The binder covers a patch of strands and nearby loops on a DUF2187 domain-containing protein from Bacillus, where hydrophobic side chains lie beside polar and charged ones. All structures and binding outcomes here are computed, not measured.

Target: MPKYWSYDINDEVEVNSNAKYGMPSYVGLKGIIIDRINSWQYDYDVLHFTNGEVGRYKESELNLIHKASDTY

Starting 84-residue minibinder: MRSLYRLSPEEIRSLRAALAGRPSRRLVERHARRLRRAVREEPDAVSAADRVILRILRPIAPNIDSARLTHGQRELIRARLAAA

Folding the sequences together gives this model.
């Protein structure tokens, strides 16, 4: 089965508490999705606004803040 | 430690104008051209943020009258300007 992604490139997301076991210092950080990953471990690359770092996350570790299609 | 790509005063003006909803075709084209050259010639000096900015800028110049930034793209540009 091909991998399915619920979120799109340029969607704004925030790291939720499901990331606390792998990347606890990133919980609460916002960023934009810059790539969708075809991997067993991760689903997205996220570029974080505040530190300029790219993090890798499963979809369950991210909350959607703004769809790229949203106008506000 | 290597030198990261630095925004010129002209490129800072370009990003500020785009955030204000008044992008300049000339400034966007020059910014994208210089940044694309940097990606090609000194890829290790170009951050992930600037690579994403290049992806934002390239389609704006041909579509300047209908160009719109997403909320996430605007937040990225604001953060990049704050770090400049």
């Amino acid at each position: 089965m091909p991998k399915y992604w619920s979120y799109d490139i340029n969607d704004e997301v925030e790291v939720n508490s499901n990331a606390k076991y792998g990347m606890p210092s990133y919980v609460g950080l916002k960023g934009i999705i810059i790539d969708r990953i075809n991997s067993w471990q991760y689903d997205y690359d996220v570029l974080h606004f505040t530190n300029g770092e790219v993090g890798r996350y499963k979809e369950s570790e991210l909350n959607l803040i703004h769809k790229a299609s949203d106008t506000y | 430690m290597r030198s990261l790509y630095r925004l010129s005063p002209e490129e800072i003006r370009s990003l500020r104008a785009a955030l204000a909803g008044r992008p300049s075709r000339r400034l966007v084209e020059r910014h994208a051209r210089r940044l694309r050259r940097a990606v090609r010639e000194e890829p290790d000096a170009v951050s992930a943020a600037d690579r994403v900015i290049l992806r934002i800028l390239r389609p704006i110049a041909p579509n300047i009258d209908s160009a719109r930034l997403t909320h996430g793209q605007r937040e990225l540009i604001r953060a990049r300007l704050a770090a400049a």

From the binder's third helix, Val52 rests against target Ile34 and Leu47, and Arg55 hydrogen-bonds to the Ile34 backbone. The fourth helix and the loop before it supply the other contacts. Each mutant is built from the current lead, initially this design, and compared with it.

In silico, proline in place of His71 with glutamine in place of Glu75 should sharply lower affinity. In the lead's fourth helix, His71 hydrogen-bonds to target Glu12 and touches His66 and Tyr72, while Glu75 lies against target Phe49. The mutant cannot be placed reliably. Losing the histidine ring may matter, but the two mutations are not separated.

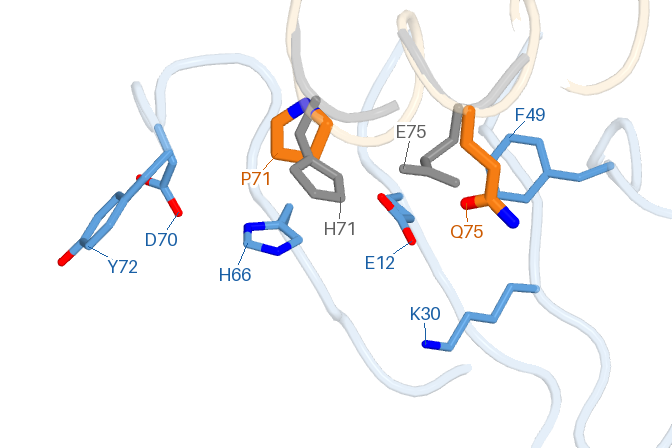
Proline and glutamine in place of His71 and Glu75, overlaid on the earlier pose near target Glu12, Phe49, His66 and Tyr72, with old side chains gray, new ones orange and target residues blue. In every panel, a dashed line is a polar contact in that particular model; the text follows the consensus of the predictions, so the two can differ.

Aspartate in place of Glu11 with methionine in place of Leu76 appears highly detrimental to predicted binding. Binder Glu11, in the first helix, makes no lasting contact, whereas Leu76 nestles against target Leu47 and Phe49. Flexible methionine may fit that hydrophobic patch less well, though either mutation could contribute.

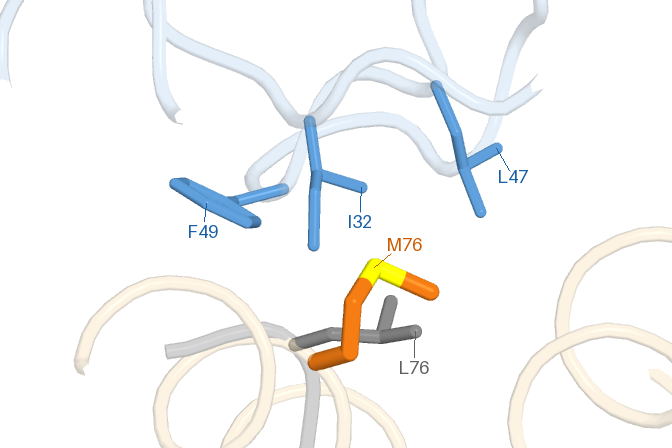
Methionine in place of Leu76, beside target Ile32, Leu47 and Phe49.

The computed binding call for phenylalanine in place of Met1 is a large loss. This terminal binder residue has no stable contact with the target, so the contacts do not explain the result.

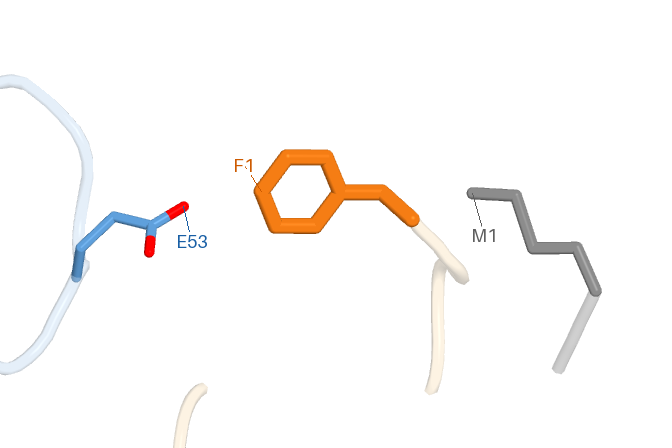
Phenylalanine in place of Met1, overlaid on the earlier pose with target Glu53.

With lysine in place of Arg55 and tyrosines in place of Arg68 and Thr70, the complex is predicted to be far less stable. Besides the Arg55 hydrogen bond, these mutations affect the binder loop, where Arg68 grazes target Thr71 and Thr70 meets target Ala68. Lysine may lack the reach for that bond, or the rings may crowd the loop.

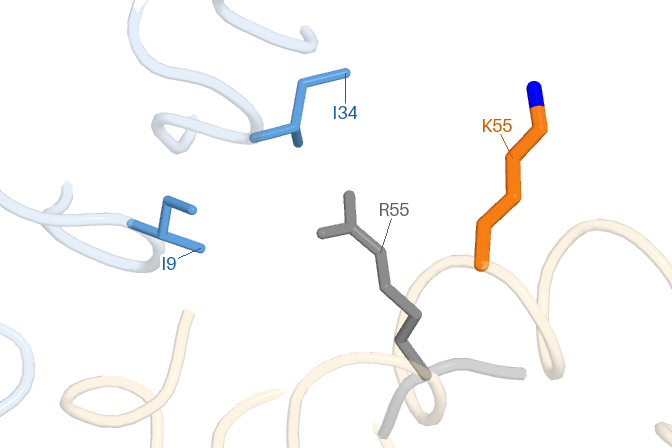
Lysine in place of Arg55, overlaid on the earlier pose near target Ile9 and Ile34.

There is reason to expect that tryptophans in place of Arg55 and Gly72 make binding much weaker. Binder Gly72, in the fourth helix, sits just within reach of target Asn10, Glu12, Ile32 and Phe49. An indole probably overfills that space, although the arginine that bonds to the target backbone is removed too.

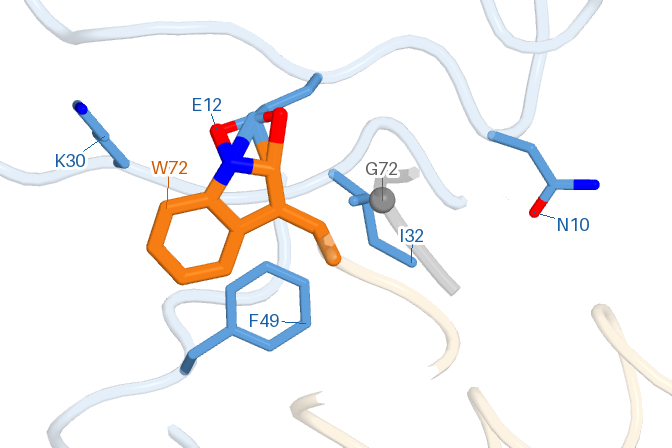
Tryptophan in place of Gly72, among target Asn10, Glu12, Ile32 and Phe49.

In silico, histidine in place of Arg68, phenylalanine in place of Gly72 and tryptophan in place of Ala79 should greatly lower affinity. Binder Gly72 and Ala79 both lie by target Phe49, and two added rings could hold the helix off the surface. No dependable pose emerges to confirm this or exclude an effect of the loop mutation.

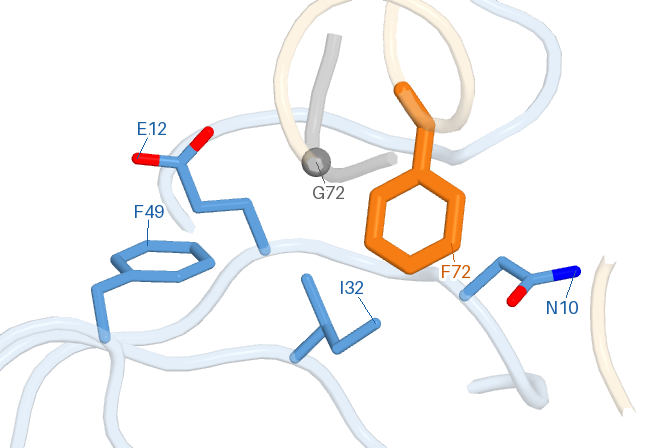
Phenylalanine in place of Gly72, overlaid on the earlier pose near target Asn10, Glu12, Ile32 and Phe49.

Threonine in place of Val52 with alanine in place of Pro62 appears beneficial to modelled binding. Threonine keeps valine's branched shape and its contact with target Leu47, adding a hydroxyl but losing Ile34 in this model. Binder loop position 62 has no persistent contact either way. The contacts leave the gain unexplained, and both mutations enter the current lead.

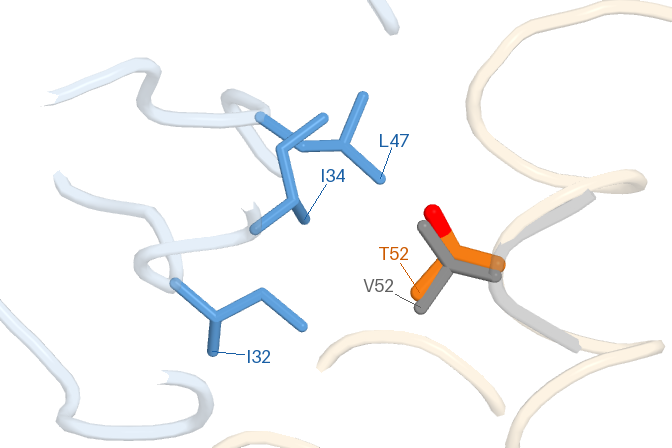
Threonine in place of Val52, beside target Ile32, Ile34 and Leu47.

For histidine in place of Thr70, serine in place of Gln73 and asparagine in place of Arg74, the predicted binding call is a heavy loss. In the lead, Thr70 touches target Ala68 and Thr71, Gln73 hydrogen-bonds to target Asn10, and Arg74 has no regular partner. Serine may be too short for that bond, or histidine too bulky for the loop.

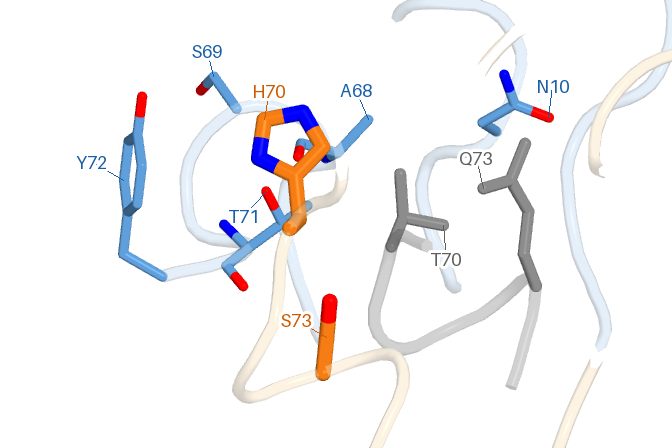
Serine and histidine in place of Gln73 and Thr70, overlaid on the earlier pose near target Asn10, Ala68 and Thr71.

With proline in place of Ala62, alanine in place of Gly72 and arginine in place of Glu75, the modelled complex is more stable. Alanine's methyl settles against target Glu12 and Ile32, which glycine only skims. Arginine keeps the contact with target Phe49 and adds a salt bridge to Glu12, despite the positive Lys30 nearby. The restored proline stays clear of the target. Snugger packing and charge pairing are both plausible causes, and all three mutations carry forward.

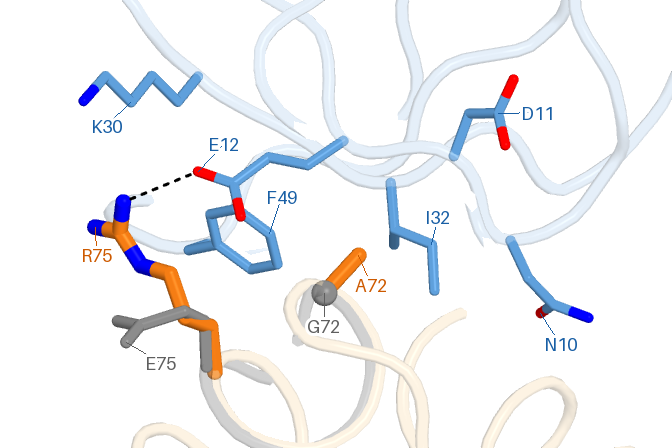
Alanine and arginine in place of Gly72 and Glu75, with target Glu12, Lys30, Ile32 and Phe49.

Glutamates in place of Arg55 and Arg75 can be expected to make binding far weaker. A carboxylate can neither donate a hydrogen bond to the target Ile34 backbone nor form a salt bridge with Glu12. Earlier leads tolerate Glu75, however, so binder position 55 may account for much of the loss.

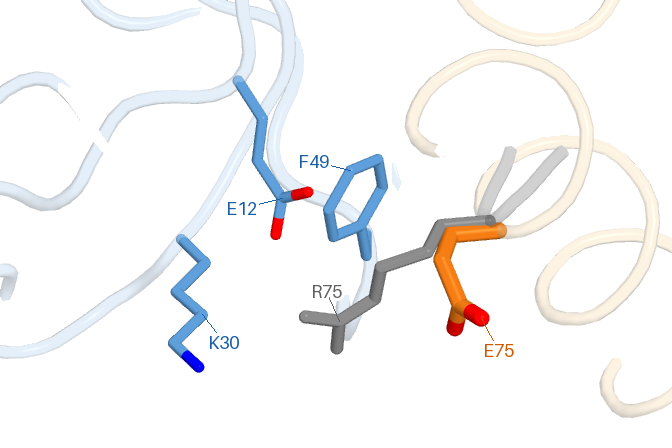
Glutamate in place of Arg75, near target Glu12, Lys30 and Phe49.

In silico, isoleucine in place of Leu76 should lower affinity steeply. This lone mutation preserves size and hydrophobicity but moves the branch nearer the backbone. The patch formed by target Leu47 and Phe49 seems to favor leucine's shape, and isoleucine may also suit the helix less well.

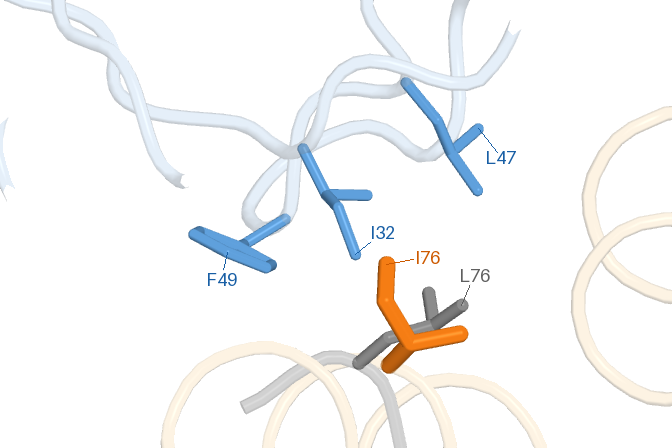
Isoleucine in place of Leu76, beside target Ile32, Leu47 and Phe49.

Serine in place of Ala48 with alanine in place of Leu76 appears very detrimental to computed binding. Binder Ala48, in the third helix, only brushes target Leu47 and Val54. The likelier cause is that shortening the leucine uncovers target Leu47 and Phe49, in keeping with the other losses at this position.

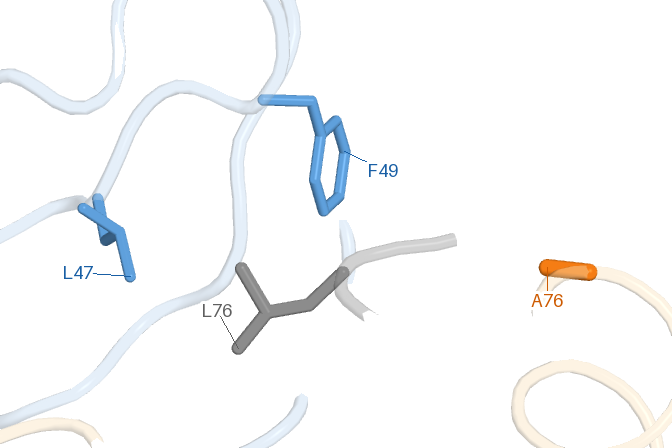
Alanine in place of Leu76, overlaid on the earlier pose near target Leu47 and Phe49.

The modelled binding call for lysine in place of Ala48, isoleucine in place of Thr52 and asparagine in place of Arg68 is a large loss. In the current lead, Thr52 reaches both target Ile34 and Leu47, and Arg68 leans on target Thr71. Added bulk on the third helix or a shorter loop side chain could be responsible.

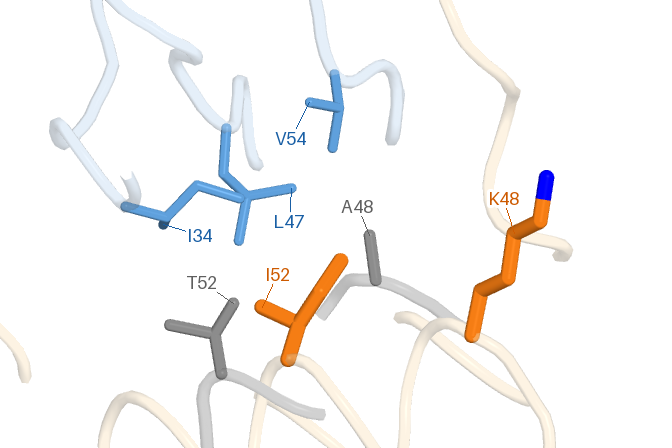
Isoleucine and lysine in place of Thr52 and Ala48, near target Ile34, Leu47 and Val54.

With glutamate in place of Arg68 and valine in place of Leu69, the complex is predicted to be much less stable. Both binder loop residues meet target Thr71, the leucine only faintly. Charge reversal or an altered loop shape might explain it, but there is no trustworthy pose to inspect.

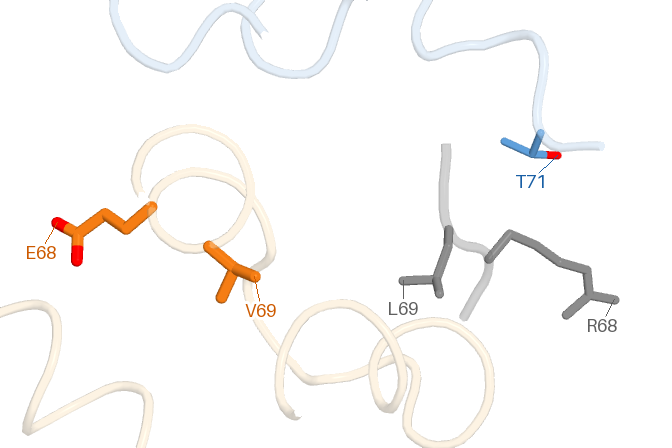
Glutamate and valine in place of Arg68 and Leu69, beside target Thr71.

There is reason to expect that leucine in place of Ala72 with lysine in place of Arg74 makes binding much weaker. Binder Ala72 already fits against target Glu12 and Ile32, while Arg74 just reaches target Tyr72. Crowding by leucine would agree with the tryptophan and phenylalanine mutants at this site, though none isolates it.

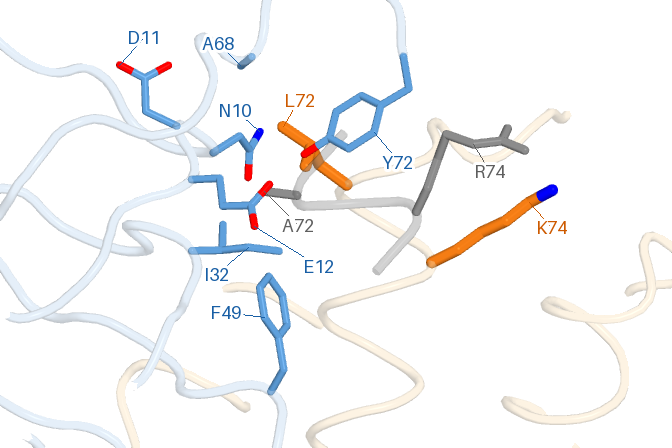
Leucine and lysine in place of Ala72 and Arg74, with target Glu12, Ile32, Phe49 and Tyr72.

In silico, serine in place of Thr70 should raise affinity. Like threonine, it hydrogen-bonds to the backbone of target Asn10 and touches Ala68, and binder Arg74 now rests on target Tyr72. Shedding a methyl while keeping the hydroxyl may let the loop and helix seat better. This mutant becomes the current lead.

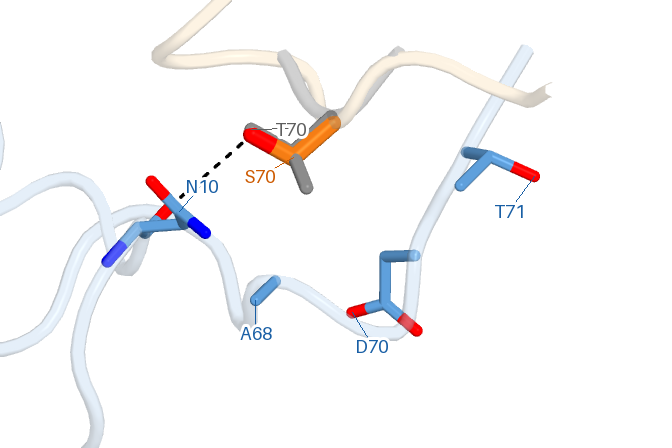
Serine in place of Thr70, near target Asn10, Ala68, Asp70 and Thr71.

The best design overall differs from the start by Thr52, Ser70, Ala72 and Arg75, and is predicted to bind far better.

Final design: MRSLYRLSPEEIRSLRAALAGRPSRRLVERHARRLRRAVREEPDAVSAADRTILRILRPIAPNIDSARLSHAQRRLIRARLAAA

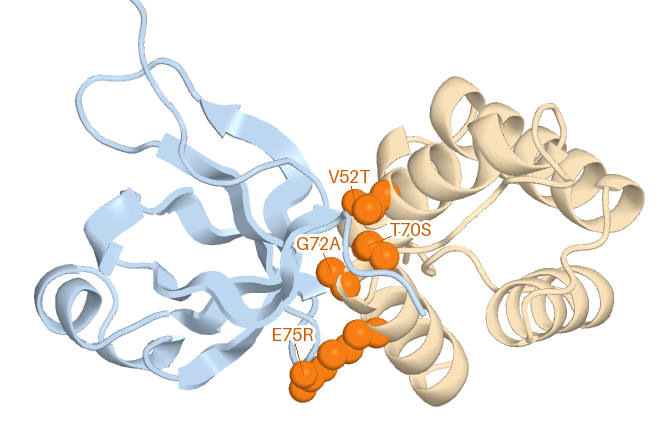
The final complex, with the target pale blue, the binder pale orange and side chains that differ from the start as orange spheres.

The predictions favor a binder with leucine at 76 against target Leu47 and Phe49, and a small hydroxyl side chain at 70 for the target Asn10 backbone. Single mutations support both. Combined mutations suggest alanine at 72 against target Glu12 and Ile32, arginine at 75 to pair with Glu12, and compact threonine at 52 beside target Ile34 and Leu47.

The models also favor keeping binder Arg55 and Gln73 for hydrogen bonds to the target Ile34 backbone and Asn10. Binder Arg68, His71, Arg74 and Arg78 complete the interface along the target's C-terminal stretch. The predictions argue against bulk at binder positions 70 and 72, reshaping or shortening Leu76, proline at 71, and acidic replacements for the arginines at 55, 68 and 75.